# Mutating a nanobody against general transcription factor II-I repeat domain-containing protein 1

Target, general transcription factor II-I repeat domain-containing protein 1: GSSGSSGLREQVKELFNEKYGEALGLNRPVLVPYKLIRDSPDAVEVTGLPDDIPFRNPNTYDIHRLEKILKAREHVRMVIINQSGPSSG

Starting nanobody, numbered sequentially along the chain: QVQLVESGGGLVQAGGSLRLSCAASGFNVGLSVNYWYRQAPGKEREWVAAIGPLGGKTEYADSVKGRFTISRDNAKNTVYLQMNSLKPEDTAVYYCYVKTRNGYWGQGTQVTVSA

A model of the two together, with the target as the first chain:
């Protein structure tokens, strides 16, 4: 990969897209809908991130967090969760 | 918790059109792949169409390509199936389905296409 944060950021985005595609039951990466997840934080469960790193759009992580996530990449998992209560679309 | 409610089925002559709706509650339809399946009497349930999250990539069974269109309105949390050029062999109960941690099916809506 490239040096610097832009290369690491793209790698984390690709990792999250891959895990999201797996959560959908697909054999391909799928773009993570970060805004939708932010607006419904219980809708997707993400595990395997380092303890001090909340799940967010990788555009918001500093380089240190990007590096930590990539070191933990084999542990990262995503699951789509039922929501409690009504939600407007 | 998760509920999927189909509507829009009915009796229609061959060559006609119907639009099915799948209204979801307890789940945001934009987060997962949304499916339509159908089951004719005495046959196994078969896949008809799918629409993905973001971007809305659509896929169709060969038997319905060019005649059916799946779509989604995220603001209404609803998935649609527009069925055109209907044939008697399209007669079936149509179900919507979503995969989360668990799979969820709607109750189904009957579509009957008369010759």
């Amino acid at each position: 990969g490239s040096s610097g944060s832009s290369g690491l950021r793209e790698q984390v985005k690709e990792l999250f897209n891959e895990k999201y595609g797996e959560a959908l039951g697909l054999n391909r990466p799928v773009l993570v809908p970060y805004k939708l997840i932010r607006d419904s934080p219980d809708a997707v469960e993400v595990t395997g991130l380092p303890d001090d790193i909340p799940f967010r759009n990788p555009n918001t992580y500093d380089i240190h967090r990007l590096e930590k996530i990539l070191k933990a990449r084999e542990h990262v998992r995503m699951v789509i969760i039922n929501q409690s209560g009504p939600s407007s679309g | 918790q998760v509920q999927l409610v189909e509507s829009g089925g009915g009796l229609v002559q061959a060559g006609g059109s119907l639009r099915l709706s799948c209204a979801a509650s307890g789940f945001n339809v934009g987060l997962s792949v949304n499916y339509w399946y159908r089951q004719a009497p005495g046959k196994e349930r078969e896949w008809v169409a799918a629409i993905g999250p973001l971007g809305g990539k659509t896929e169709y069974a060969d038997s319905v390509k060019g005649r059916f269109t799946i779509s989604r309105d995220n603001a209404k949390n609803t998935v649609y199936l527009q069925m055109n050029s209907l044939k008697p062999e399209d007669t079936a109960v149509y179900y919507c389905y979503v995969k989360t941690r668990n799979g969820y099916w709607g109750q189904g809506t009957q579509v009957t296409v008369s010759a």

All structures and changes in binding described here were computed, and none was checked by experiment.

## 1. G103S

Predicted affinity decreased with G103S, in the binder's CDR3. Serine adds a hydroxyl and restricts a backbone that glycine leaves flexible. Neither this mutant nor the starting sequence could be placed reliably on the target, so no contact explained the loss.

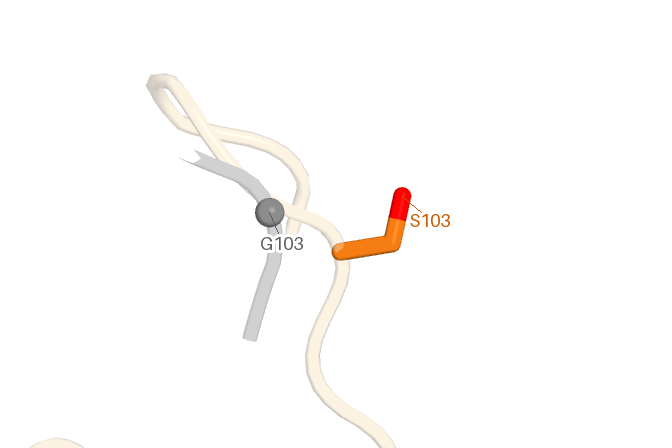
G103S, with no target residue near enough to draw; close-ups show the old side chain in gray, the new in orange and target residues in blue. Only one of the repeated predictions is pictured each time, with dashes for its possible hydrogen bonds; the text counts only contacts that most of the models share.

## 2. E59S

The CDR2 mutant E59S underperformed in silico. It traded a long, negatively charged side chain for a short, neutral one, but the binding geometry was too uncertain to say whether the charge mattered.

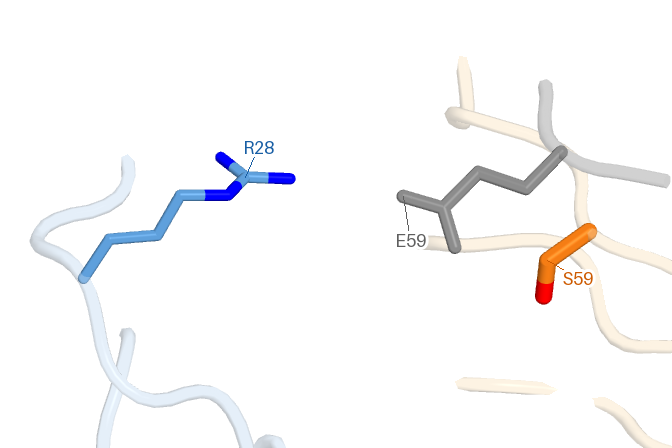
E59S beside target R28.

## 3. S32I

S32I, in CDR1, was disfavored by the calculation. A branched hydrocarbon replaced a small polar group, with no dependable model of the complex to show how either fitted.

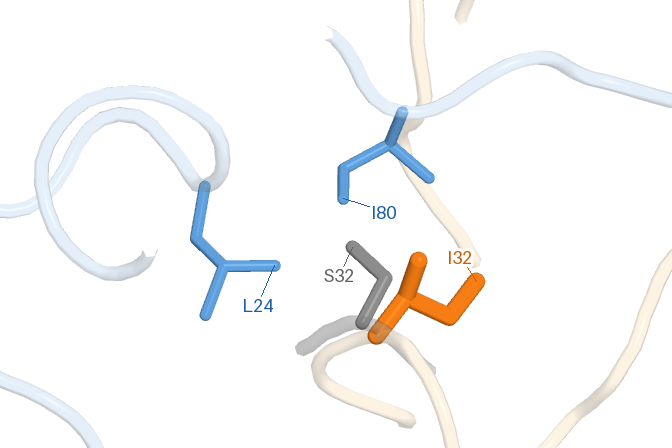
S32I with target L24 and I80.

## 4. L54F

With L54F in CDR2, the nanobody was expected to be a weaker binder. The position stayed hydrophobic but gained a rigid ring, whose contacts could not be established.

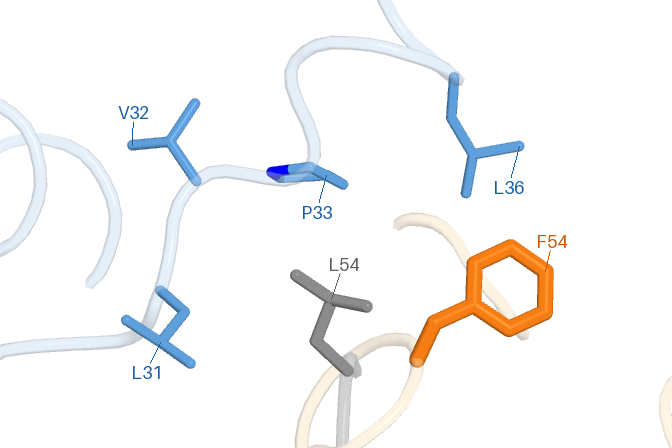
L54F with target L31, V32, P33 and L36.

## 5. N28D

N28D, in CDR1, lowered predicted affinity. Aspartate keeps roughly the shape of asparagine while adding a negative charge. The docking remained ambiguous, leaving the cause open.

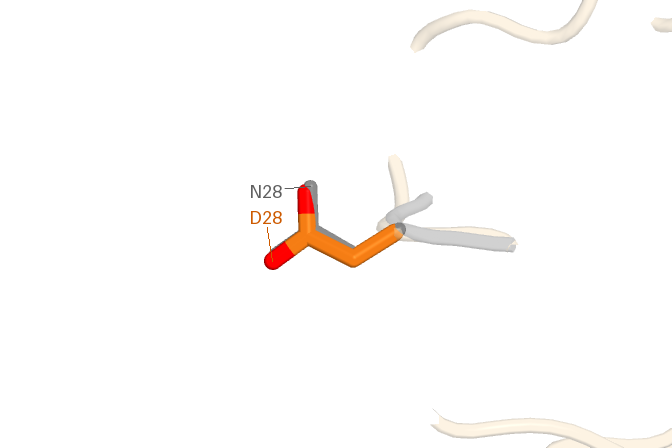
N28D, with the old binder laid onto the new pose and no target residue close enough to draw.

## 6. G30E+L31M

The CDR1 double mutant G30E+L31M underperformed in silico. It introduced an acid and swapped a branched side chain for a flexible one. No reliable pose emerged, and neither mutation could be blamed individually.

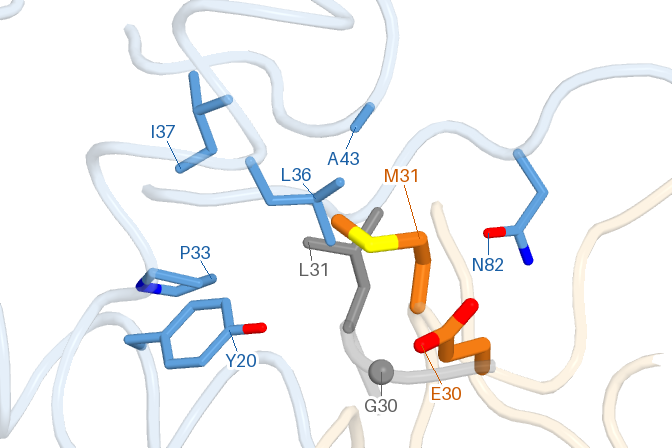
G30E+L31M with target Y20, P33, L36, I37, A43 and N82.

## 7. F27I

The calculation disfavored F27I, in CDR1. An aromatic ring here often supports the loop in antibody domains, so its removal may have altered the loop's shape, though the models were too uncertain to tell.

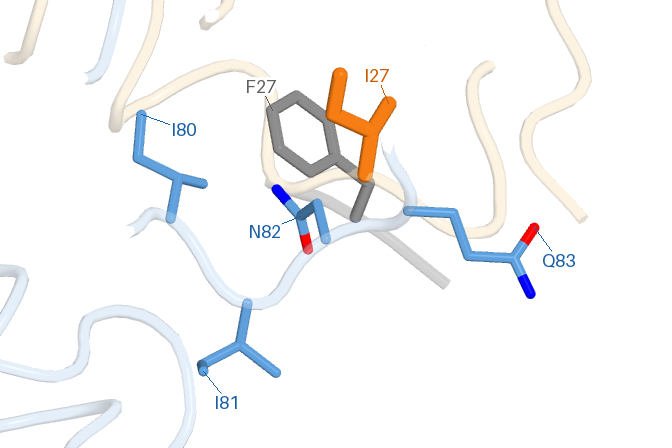
F27I with target I80, I81, N82 and Q83.

## 8. R101T

Predicted affinity fell with R101T, which shortened a CDR3 side chain and removed its positive charge. There were again no trustworthy contacts to interpret, and the starting design remained the parent sequence.

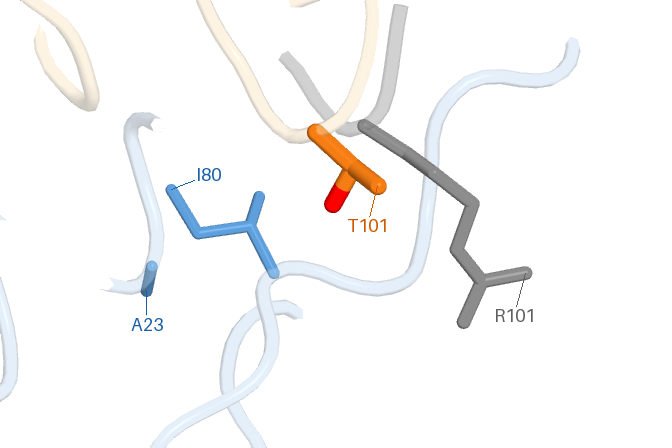
R101T with target A23 and I80, the old binder laid onto the new pose.

## 9. G52Y

G52Y, in CDR2, outperformed the parent sequence in silico. Where the glycine design had lacked a credible pose, binder Y52 hydrogen-bonded to target R28 and rested against target V30. Tyrosine offers both a polar group and a nonpolar face, which probably suited a target loop carrying an arginine close to a valine. This mutant became the parent sequence.

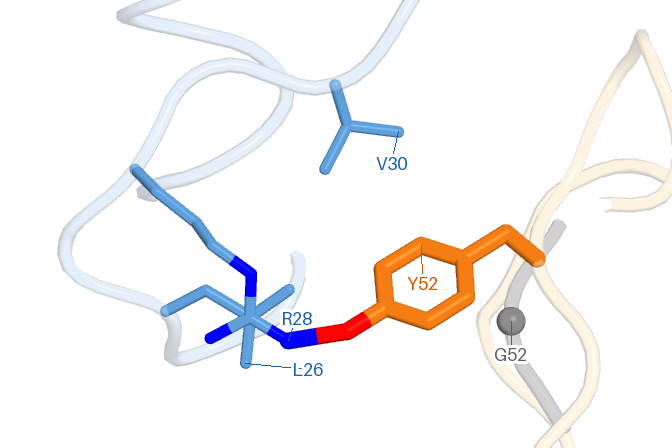
G52Y with target L26, R28 and V30.

## 10. R101Y

Predicted affinity was essentially unchanged by R101Y, in CDR3. The arginine had grazed target V79, and the tyrosine brushed target A23 instead, while binder K99 shifted its contact from target G25 to L24. These exchanges apparently offered no net gain, and the parent sequence was retained.

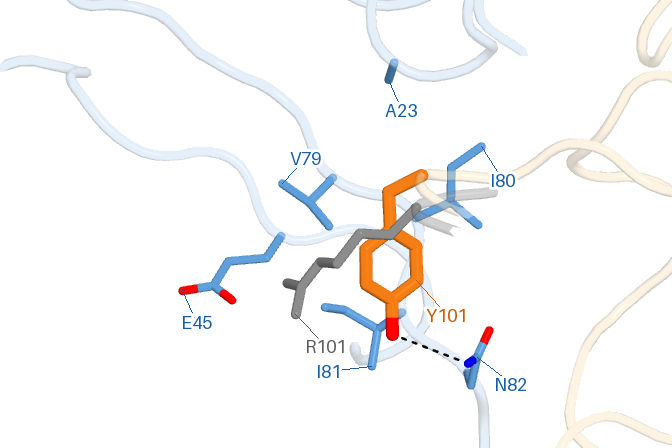
R101Y with target A23, E45, V79, I80, I81 and N82.

## 11. N28L+R101Q

N28L+R101Q, spanning CDR1 and CDR3, was expected to be a stronger binder. Binder N28 had skimmed target L36 and S40, whereas the leucine lay lightly against target S40, A43 and Q83. The glutamine kept the arginine's marginal contact with target V79 and also reached target I80.

Such faint contacts did not clearly explain the gain, and neither mutation was tested alone. Both were carried into the parent sequence.

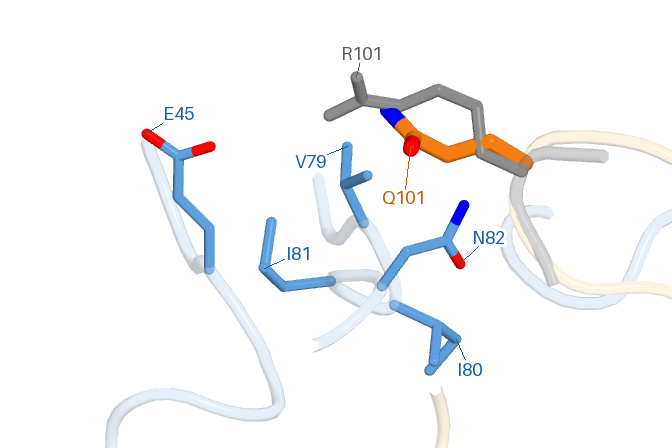
R101Q with target E45, V79, I80, I81 and N82.

## 12. T100S

The CDR3 mutant T100S performed about as well as the parent sequence in silico. Serine preserved threonine's contact with target I80, which binder F27 now also met. The lost methyl group therefore seemed dispensable, but with no clear advantage the mutation was not kept.

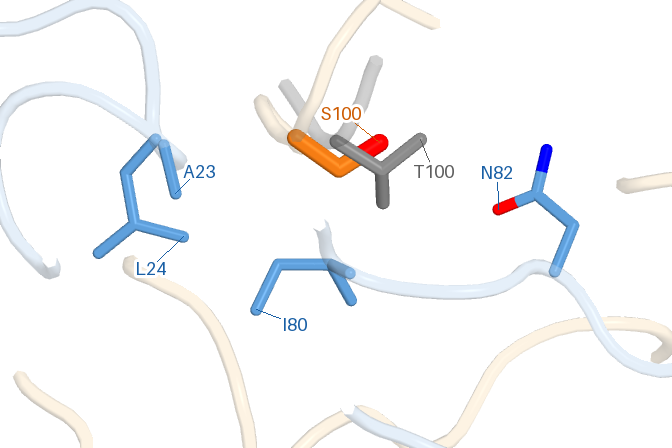
T100S with target A23, L24, I80 and N82.

## 13. L31Y+V33G

Predicted affinity dropped sharply with L31Y+V33G, in CDR1. In the parent sequence, binder L31 had nestled among target L36, A43 and V44, with a backbone hydrogen bond to target Y20. Binder V33 had lightly touched target L24 and L26.

The mutant could no longer be docked with confidence. Tyrosine may have been too large for the leucine's hydrophobic site, or glycine may have loosened the loop; the two effects could not be separated. Both mutations were discarded.

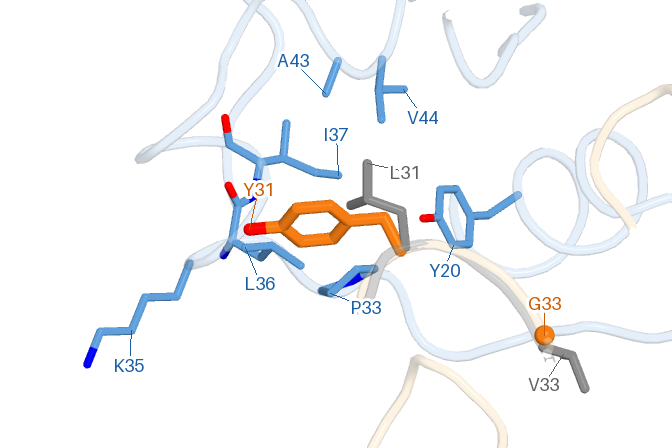
L31Y+V33G laid onto the earlier design's pose, with target Y20, P33, K35, L36, I37, A43 and V44.

## 14. G30Q

The calculation strongly disfavored G30Q, in CDR1. Glycine had only just reached target P33 and L36, while glutamine pressed against target L36. Binder E59 gained a salt bridge to target R28, but binder P53 lost its contact with target P33.

The added side chain may have displaced the neighboring loops or prevented a backbone shape that glycine allows, although the contacts alone did not account for so large a loss. Glycine stayed.

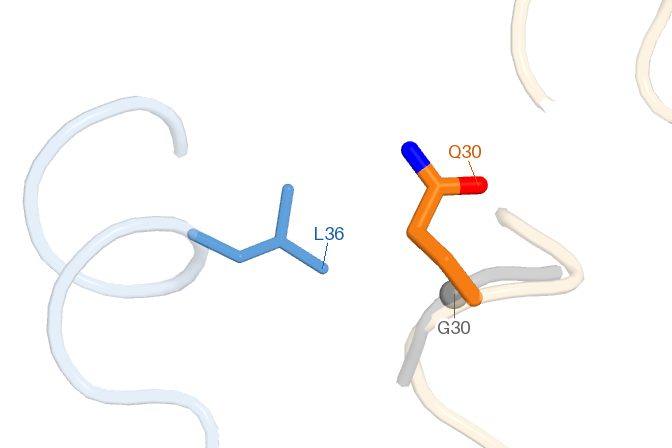
G30Q beside target L36.

## 15. L54W

L54W, in CDR2, was expected to be a weaker binder. Leucine had lain against target L31 and P33, and tryptophan covered these plus target V32. Elsewhere, binder K99 lost contact with target G25. Since phenylalanine had also underperformed, aromatic bulk may have fitted this target loop less well than leucine, which was retained.

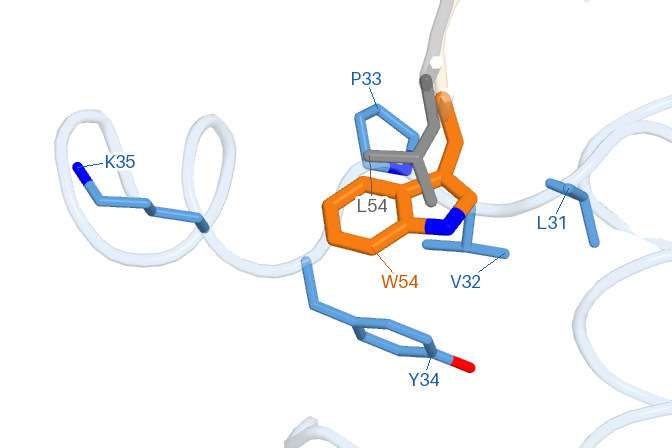
L54W with target L31, V32, P33, Y34 and K35.

## 16. S32V

Predicted affinity increased with S32V, in CDR1. Serine had made only a glancing contact with target L24, whereas valine sat against both that helix residue and I80 on a target strand. Binder L28 also settled against target L36, binder E59 formed a salt bridge with target R28, and binder Q101 hydrogen-bonded to the backbone of target I80.

A small hydrophobic group plausibly filled the space between the two nonpolar target residues. Isoleucine had underperformed here, perhaps because it is larger or because it was tried in a sequence that lacked a settled pose. S32V was kept.

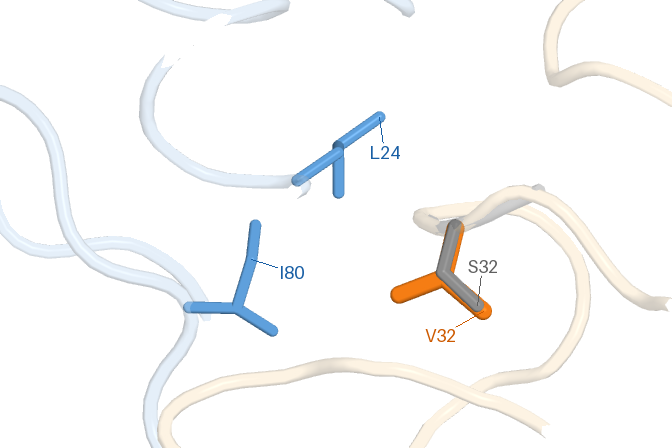
S32V with target L24 and I80.

## The resulting design

The best design overall carried N28L+S32V+G52Y+R101Q. It far outperformed the starting nanobody in silico, although confidence in its modelled interface was only moderate.

Final sequence: QVQLVESGGGLVQAGGSLRLSCAASGFLVGLVVNYWYRQAPGKEREWVAAIYPLGGKTEYADSVKGRFTISRDNAKNTVYLQMNSLKPEDTAVYYCYVKTQNGYWGQGTQVTVSA

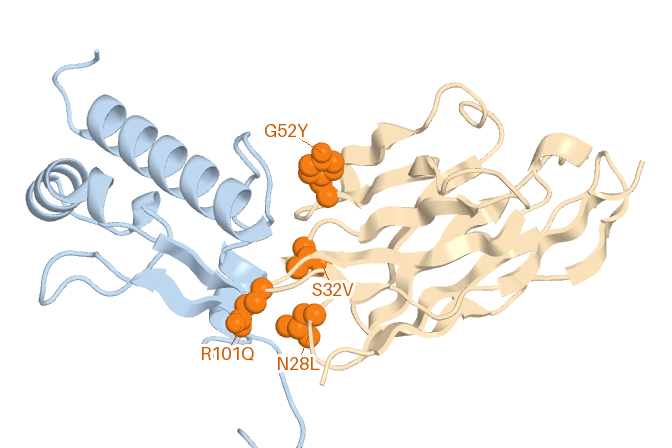
The final complex, with the target in pale blue, the binder in pale orange and side chains differing from the start as orange spheres.

## What the predictions favored at this target

In CDR1, the predictions favored compact aliphatic side chains against the target's hydrophobic surface. Binder L31 sat among target L36, A43 and V44, binder V32 bridged target L24 and I80, and binder L28 met target L36. Glycine was preferred at binder position 30.

In CDR2, the favored arrangement paired polar and nonpolar contacts. Binder Y52 and E59 engaged target R28 through a hydrogen bond and a salt bridge, while binder Y52, P53 and L54 together covered target V30, L31 and P33.

In CDR3, neutral polar side chains suited the target stretch from V79 to N82. Binder Q101 lay against target V79 and hydrogen-bonded to the backbone of target I80. Binder T100, where serine was also tolerated, contacted target I80 and joined binder Y104 in hydrogen-bonding to target N82. Contacts from binder V2 to target N82, binder K99 to target G25, and the binder G26 backbone to that of target Q83 completed the modelled interface.

The calculations argued most strongly against glutamine at binder position 30 and against L31Y+V33G, and also against aromatic rings at binder position 54. Extra contacts alone were a poor guide, since both G30Q and L54W made new ones and still lowered predicted affinity.